# Designing a minibinder for a CheW-like protein

Our target is a CheW-like domain-containing protein from Terrilactibacillus.

Target sequence: MDTMQHANNDTLSDSTYIFFDVGEHRLGLWLQYVQEIIQPILCFSVPDTHDHLKGFIRLRDQVIPLIDLPKLIQVESNPHDPEDQKYIICKIDRQTIAFDIHQIHDFVELKMDHIEKSSSNPICPSSIASTEYRMDDQSIPLLNPDQILRLVKELNRQVRQRYVMGEKGVKPRT

Starting binder: MKRKRTLKGKLSNGRYLYEYDDSPMFILTEDPDEDLDDYLENQSFDDPEIRAQIKAAALELFGIELTDKDF

This is the structural model for those sequences.
């Protein structure tokens, strides 16, 4: 009998990341950023925003921006299986944001000497993943939520300025 | 009614990682007695106006406190 439940409180390493998919791409995120991972809930899109902001969700008594990570890395699919969609809720300094992702994989303790600077990853520009984890036959981009948040804020600020100043042309997304 | 979950481990910063038994959802929390049912209940945004276009795009793109009574 191989019942190995240490109903125990094994300490997870501080180098633990969560791996997940967006489309066919595997990405990593440092577990310390994560507040929770939930099933999708109602999201309200707001006009005059960039496509990378999917909208806002309400989680308990918080209203949280939901970032469309697939669009950010130019993956066009919603999940092939709707049950593969999740939201990762992250805390970054004083802000809470959410990422729309697909399938969750594993929590993995990374070997810190396998984390390398990323400079030419065709999937994730360095503006959202400045490092990657080297494995035998692949490299997994490691997201930087702080960089992603800054990028999304700046893109949306530009869209909002265009709508205020230059009249409402067509909304930039559909 | 409370969802069942399993403790998966503890981070050095005092947070516990739980996986929910009935779905692949996770929470990291310092308080293992947190009220999880409120967290997981579906909530509706039935209020009109989608709250003033979500309080003016979350106060001009994420600088605000939405302070409404909770959508």

Every structure and binding effect we discuss is a prediction; none has been measured.

## 1. S12K/M25Y/F45E

We begin with three binder residues: Ser12 hydrogen-bonds to target Asp14, Met25 rests on target Ile38 and Gln39, and Phe45 lies against target Leu42, Phe44, Ile57 and Arg58.

The modelled interface is essentially unchanged, so we keep the starting design. Lys12 forms a salt bridge with Asp14 and Tyr25 adds target Ile37 and Lys86, while Glu45 retains only Phe44. Gains and losses may cancel.

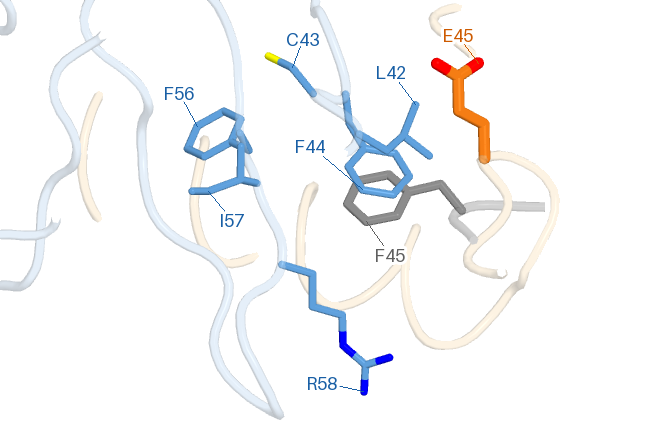
F45E near target Leu42, Phe44, Ile57 and Arg58, with the old side chain gray, the new one orange and target residues blue. Here and below, any dashes link polar atoms that lie close in one sampled model; the text follows the consensus of the predictions, so the two can differ.

## 2. P24G

Binder Pro24 sits in a loop, leaning on target Lys86.

With glycine here, the modelled interface improves, and this mutant becomes the best design so far. Gly24 itself makes little contact, but the backbone of binder Ser23 now hydrogen-bonds to Lys86, and binder Leu36 meets target Glu36. Removing proline's rigid ring probably lets the loop settle.

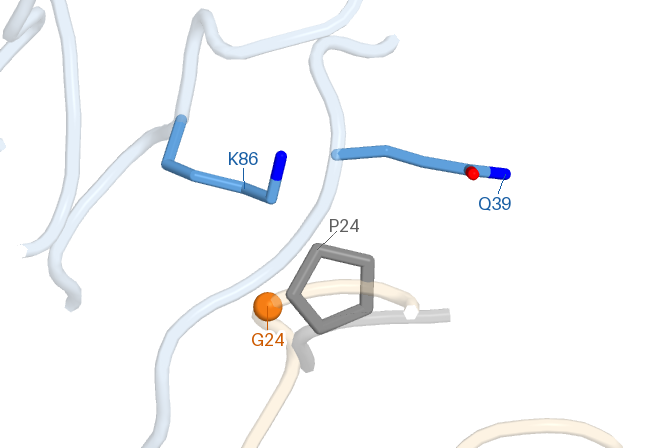
P24G beside target Gln39 and Lys86.

## 3. I50V

In the binder's second helix, Ile50 touches target Phe44.

The calculation is indifferent to valine, and we keep isoleucine. Val50 has no lasting contact with the target, which suggests that the one with Phe44 contributes little.

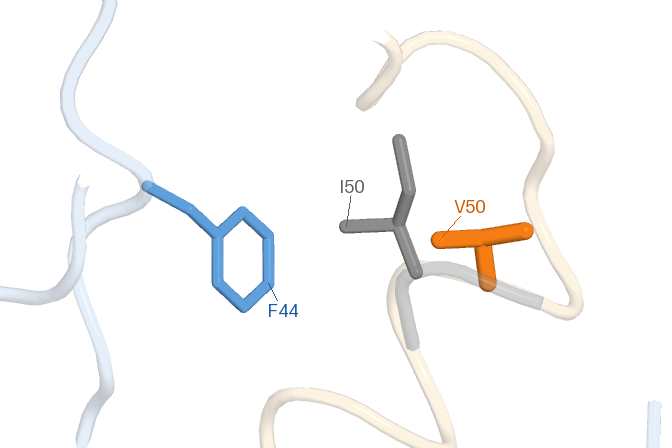
I50V near target Phe44.

## 4. I27V

Ile27, on the binder's third strand, rests against target Glu36.

This substitution is disfavored by the calculation. Val27 still reaches Glu36, but binder Glu34 loses its salt bridge to target Arg60, and binder Leu36 moves from target Glu36 and Ile38 to Arg60. The missing methyl group may have supported the surrounding packing.

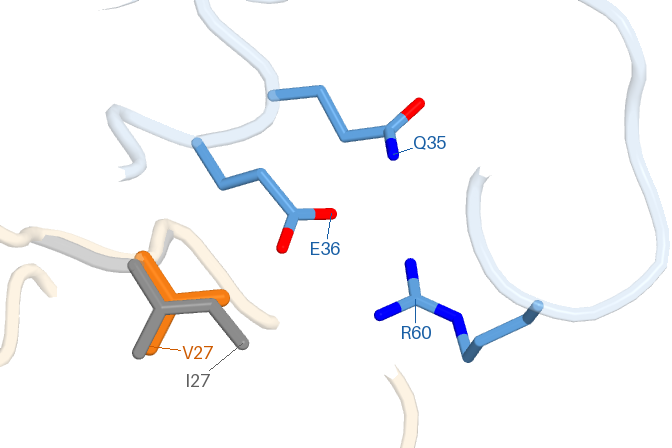
I27V with target Gln35, Glu36 and Arg60.

## 5. Y39W

In the binder's first helix, Tyr39 lies against target Arg60.

The modelled interface deteriorates with tryptophan. The larger ring covers target Ile38 and Leu59 as well, yet binder Leu40 loses Ile38, and more distant contacts disappear too. Perhaps the bulk displaces its neighbors: more contact at one residue need not help the whole.

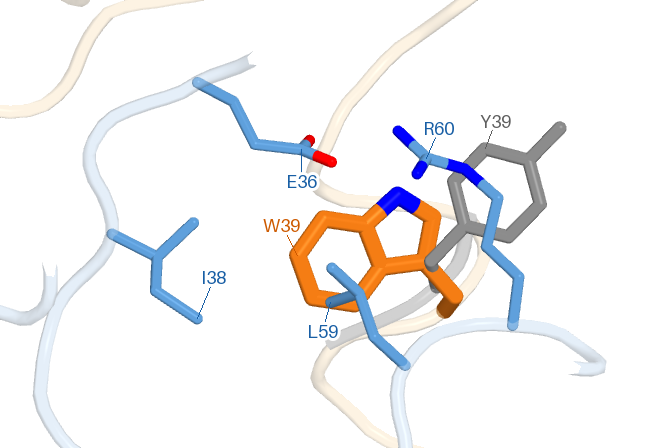
Y39W among target Ile38, Leu59 and Arg60.

## 6. F71M

The binder's C-terminal Phe71 only grazes target Arg58.

Methionine leaves the modelled interface about where it was, and is not kept. It brushes Arg58 and target Val63, so this position seems peripheral with either side chain.

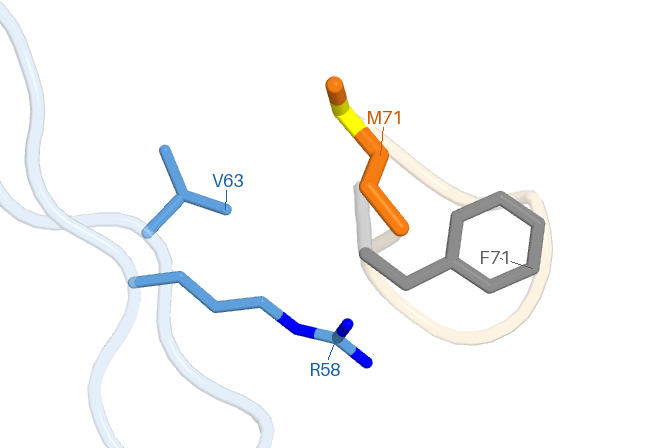
F71M near target Arg58 and Val63.

## 7. K8F/G9A/F45E

Lys8 and Gly9, on the binder's first strand, scarcely reach target Leu12, while binder Phe45 contacts target Phe44 and Arg58.

The calculation has no clear preference, so the best design so far stands. The binder repositions, with Phe8 on target Phe107, Ala9 on Leu12, and Glu45 on target Leu42 and Phe44. The new packing may be offset by the loss of two polar links, binder Ser23 to target Lys86 and binder Glu34 to target Arg60.

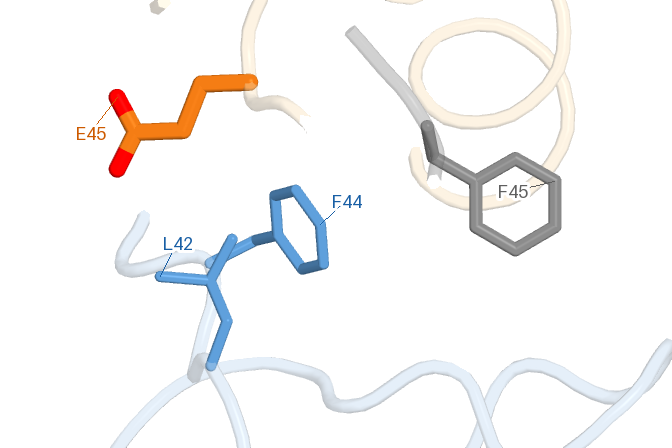
F45E by target Leu42 and Phe44, with the old binder overlaid on the new pose.

## 8. N13S

From a binder loop, Asn13 hydrogen-bonds to target Gln32.

We see no real change in the modelled interface, and asparagine stays. The shorter serine hardly reaches Gln32, so that bond looks dispensable, perhaps because water can satisfy the same groups.

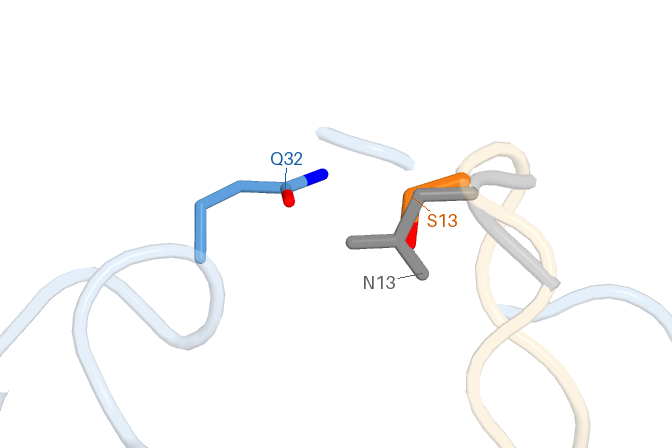
N13S beside target Gln32.

## 9. L17Y/S23R/D46S

Binder Leu17 sits against target Leu12 and Phe107, binder Ser23 bonds through its backbone to target Lys86, and binder Asp46 has no consistent partner.

Together, these substitutions are disfavored by the calculation. Tyr17 keeps both contacts, Ser46 makes none, and Arg23 trades Lys86 for salt bridges with target Glu83 and Asp84. The binder shifts, and its Leu36 leaves target Glu36 and Ile38. The new charge pairs apparently cannot compensate, though we cannot blame any one substitution.

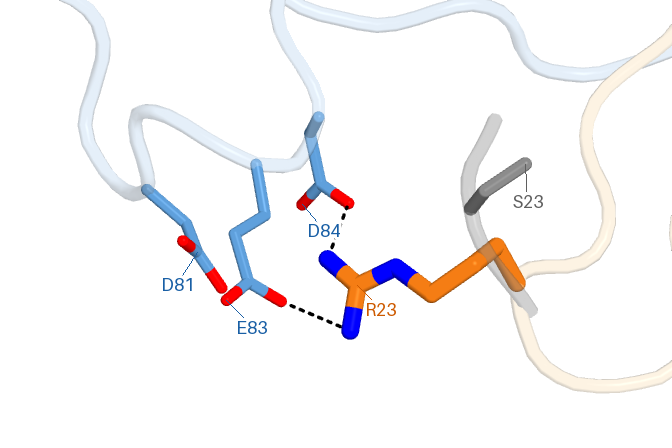
S23R near target Asp81, Glu83 and Asp84, with the old binder superimposed on the new pose.

## 10. K10M

Binder Lys10 pairs backbone to backbone with target Leu12.

The modelled interface holds level, and we retain lysine. Met10 only skims Leu12, without the hydrogen bond, so neither that bond nor the charge appears decisive.

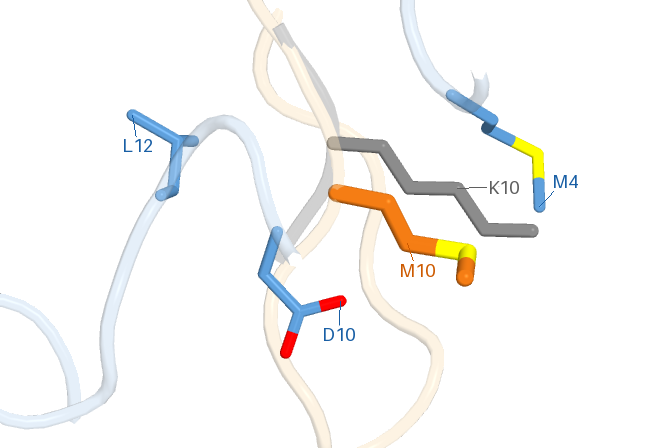
K10M with target Met4, Asp10 and Leu12.

## 11. G9A/I50A/F71P

On the binder, Gly9 is just within reach of target Leu12, Ile50 touches target Phe44, and Phe71 grazes target Arg58.

This mutant is favored by the calculation and becomes the best design so far. In a shifted pose, Ala9 rests on Leu12, Ala50 meets Arg58, and Pro71 has no stable contact. Binder Ser12, Arg15 and Ser44 gain hydrogen bonds to target Leu12, Leu31 and Arg58, respectively.

A smaller residue at position 50 may let the helix reseat. But none of these substitutions is tested alone, and G9A also appeared in the neutral seventh mutant, so the credit belongs to the set.

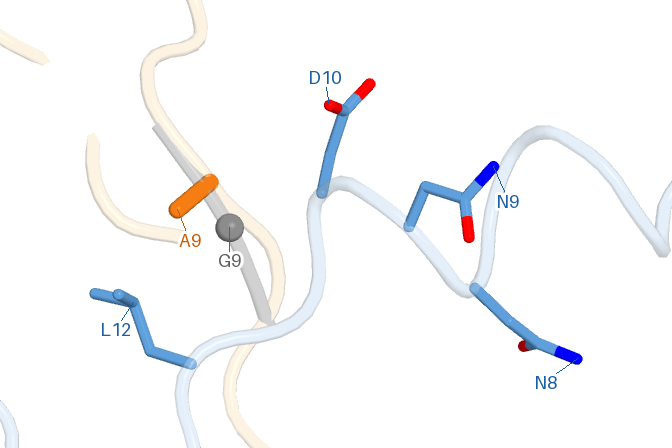
G9A near target Asn8, Asn9, Asp10 and Leu12.

## 12. R51Q

Arg51, in the binder's second helix, now lies along target Met165 and hydrogen-bonds to the backbone of target Gly166.

With glutamine, the modelled interface deteriorates. Gln51 holds neither partner, the binder moves, and its Asp47 and Ala50 lose target Arg58. Arginine probably anchors this region by combining a long stem for packing with a hydrogen-bonding tip.

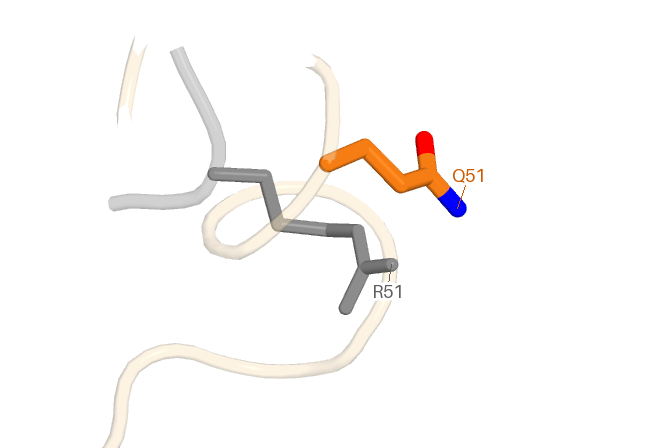
R51Q with the old binder overlaid on the new pose and no target residue near enough to draw.

## 13. R15H/Q53K/I54A

Binder Arg15 bonds to the backbone of target Leu31 and Val34, and binder Gln53 to that of target Asp61 and Val63. Binder Ile54 nestles among target Phe44, Phe56, Val63 and Met165.

The calculation disfavors this combination. His15 loses its partners, Lys53 touches Val63 without hydrogen bonds, and Ala54 keeps only Phe44. Either the missing bonds or the underfilled hydrophobic patch could be responsible.

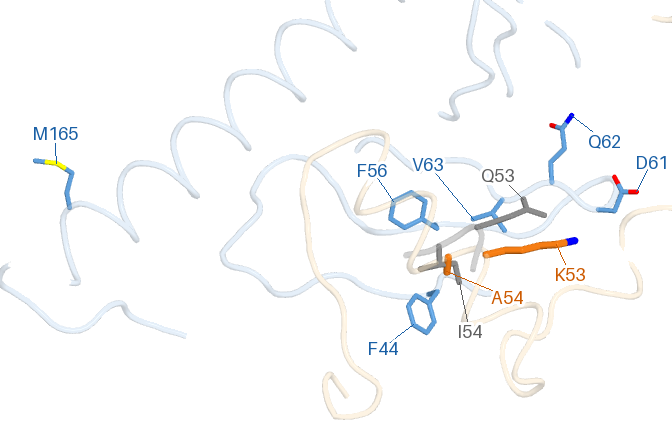
I54A and Q53K with target Phe44, Phe56, Asp61, Val63 and Met165.

## 14. F26Y/I27L/S44D

Binder Phe26 pairs with the backbone of target Ile37 and contacts both it and target Phe107. Binder Ile27 now only brushes target Gln35, Glu36 and Arg60, and the backbone of binder Ser44 bonds to target Arg58.

The outcome is a draw in the calculation, and nothing is carried forward. All three replacements preserve these contacts, plausibly because the ring survives at 26, the size at 27, and the bond at 44 needs no side chain.

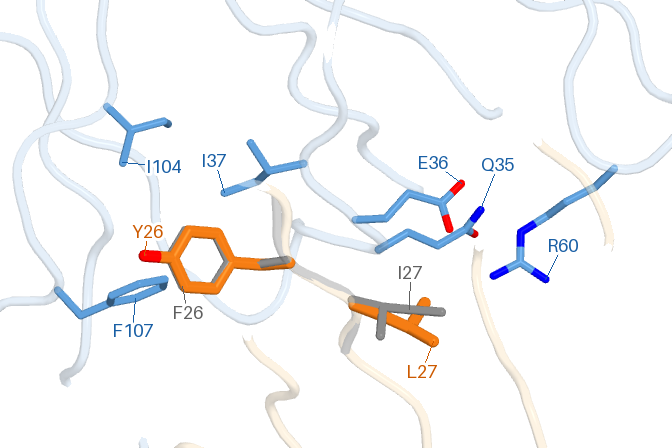
F26Y and I27L beside target Gln35, Glu36, Ile37, Arg60 and Phe107.

## 15. F45W/I54F/L61M

Binder Phe45 covers target Leu42, Cys43, Phe44 and Ile57, and binder Ile54 occupies its hydrophobic patch. Farther along the helix, binder Leu61 meets target Pro65, Gln95 and Lys153.

Here the modelled interface deteriorates. Trp45 spreads onto target Phe56, Arg58 and Val63, Phe54 exchanges target Met165 for Val46, and Met61 keeps only Pro65. Binder Arg51 also loses both its partners. Crowding by the larger rings is one possible explanation.

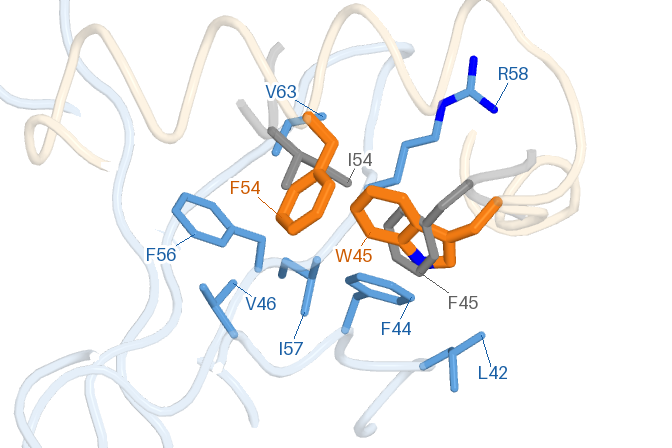
F45W and I54F among target Leu42, Phe44, Val46, Phe56 and Val63.

## 16. L40E/D47S/I54T

Binder Leu40 lightly touches target Ile38, Ile41 and Leu59, binder Asp47 forms a salt bridge with target Arg58, and binder Ile54 sits in its patch around target Phe56.

This mutant is disfavored by the calculation. Glu40 finds no partner, Ser47 cannot keep the salt bridge, and Thr54 loses target Val63. Binder Glu34 and Tyr39 also release target Arg60. Lost charge pairs and a hydroxyl in hydrophobic surroundings may both contribute.

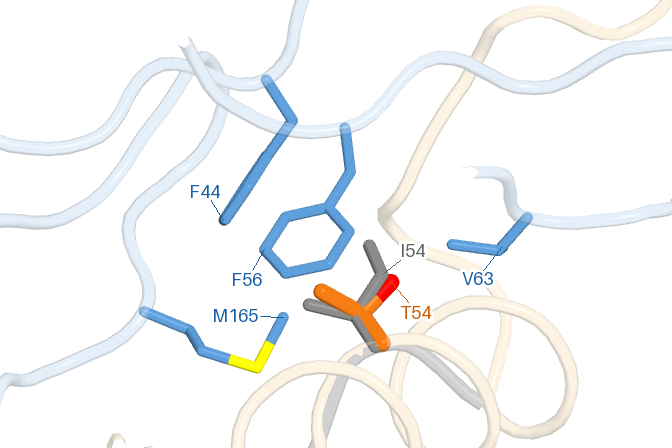
I54T with target Phe44, Phe56, Val63 and Met165.

## 17. F26L/Q43Y/R51W

Binder Phe26 contacts target Ile37 and Phe107, binder Gln43 skims target Leu42 and Arg58, and binder Arg51 holds target Met165 and Gly166.

The modelled interface deteriorates sharply. Leu26 keeps its partners and Tyr43 stays marginal, but Trp51 merely grazes target Val63. The pose changes, breaking the hydrogen bonds of binder Ser12 and Ser44. Given R51Q, losing arginine is a likely contributor, although the other substitutions may add to the cost.

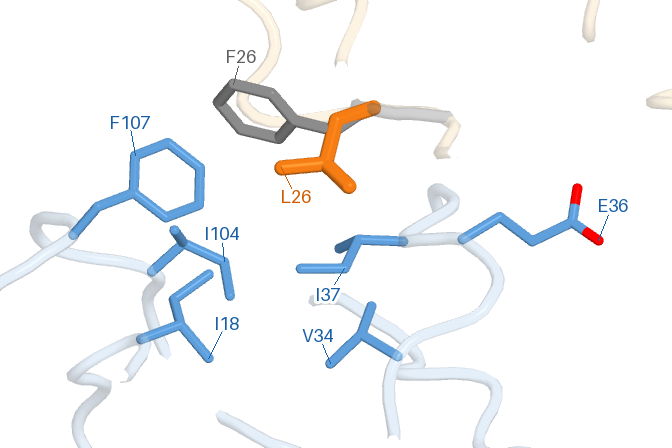
F26L near target Val34, Glu36, Ile37 and Phe107.

## 18. N13D/G24V/I54V

Binder Asn13 bonds to target Gln32, binder Gly24 lies loosely by target Ile37, Lys86 and Ile104, and binder Ile54 spans target Phe44, Phe56, Val63 and Met165.

The calculation strongly disfavors this mutant. Asp13 loses the bond and sits near the like-charged target Asp14, Val24 presses on target Gln39, and Val54 gives up Phe44 and Met165. Since N13S was tolerated, the lost bond alone is an unlikely cause. Charge repulsion, a stiffer loop and thinner packing are all candidates.

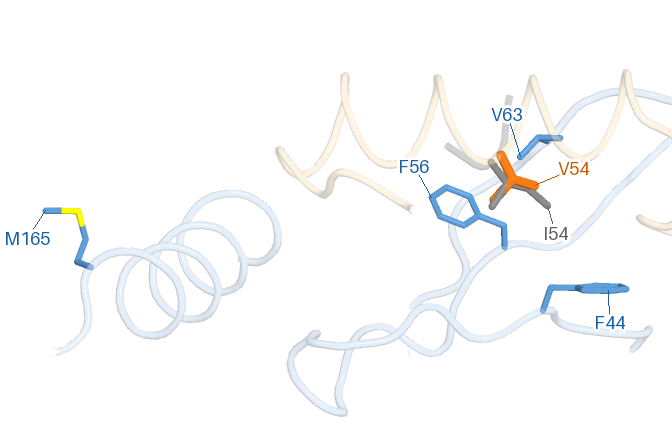
I54V with target Phe44, Phe56, Val63 and Met165.

## What this target wants from a binder

The best design overall carries G9A/P24G/I50A/F71P, and its modelled interface is confidently predicted and much improved over the start.

Final binder: MKRKRTLKAKLSNGRYLYEYDDSGMFILTEDPDEDLDDYLENQSFDDPEARAQIKAAALELFGIELTDKDP

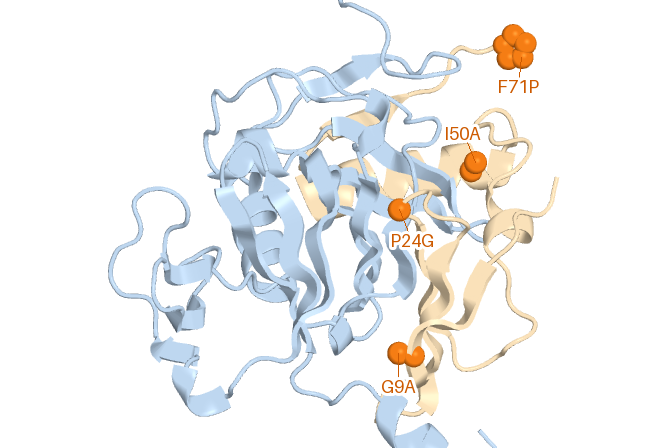
The final complex, with the target pale blue, the binder pale orange and side chains that differ from the start as orange spheres.

The predictions favor backbone pairing at three places: binder Lys10 and Ser12 with target Leu12, binder Phe26 and Leu28 with target Ile37 and Gln35, and binder Glu65 and Thr67 with target Gln161, Tyr163 and Met165. The binder's second helix supplies hydrophobic side chains, with Ile54, Ala58, Leu61 and Phe62 covering the surface around target Phe56 and Pro65. Binder Glu34 and Asp47 pair with target Arg60 and Arg58.

Single substitutions give the clearest advice for the binder: flexible glycine over proline at 24, isoleucine over valine at 27, tyrosine over tryptophan at 39, and long, charged arginine over glutamine at 51. The predictions also favor keeping medium-sized, nonpolar Ile54, since every mutant that replaces it fares worse, though always with other substitutions present. Alanines at 9 and 50 and proline at 71 are supported as a group. Positions 10 and 13 tolerate methionine and serine.

Finally, the calculations argue against adding bulk or salt bridges at the expense of neighboring contacts. They favor a binder whose strands and helix fit the target together.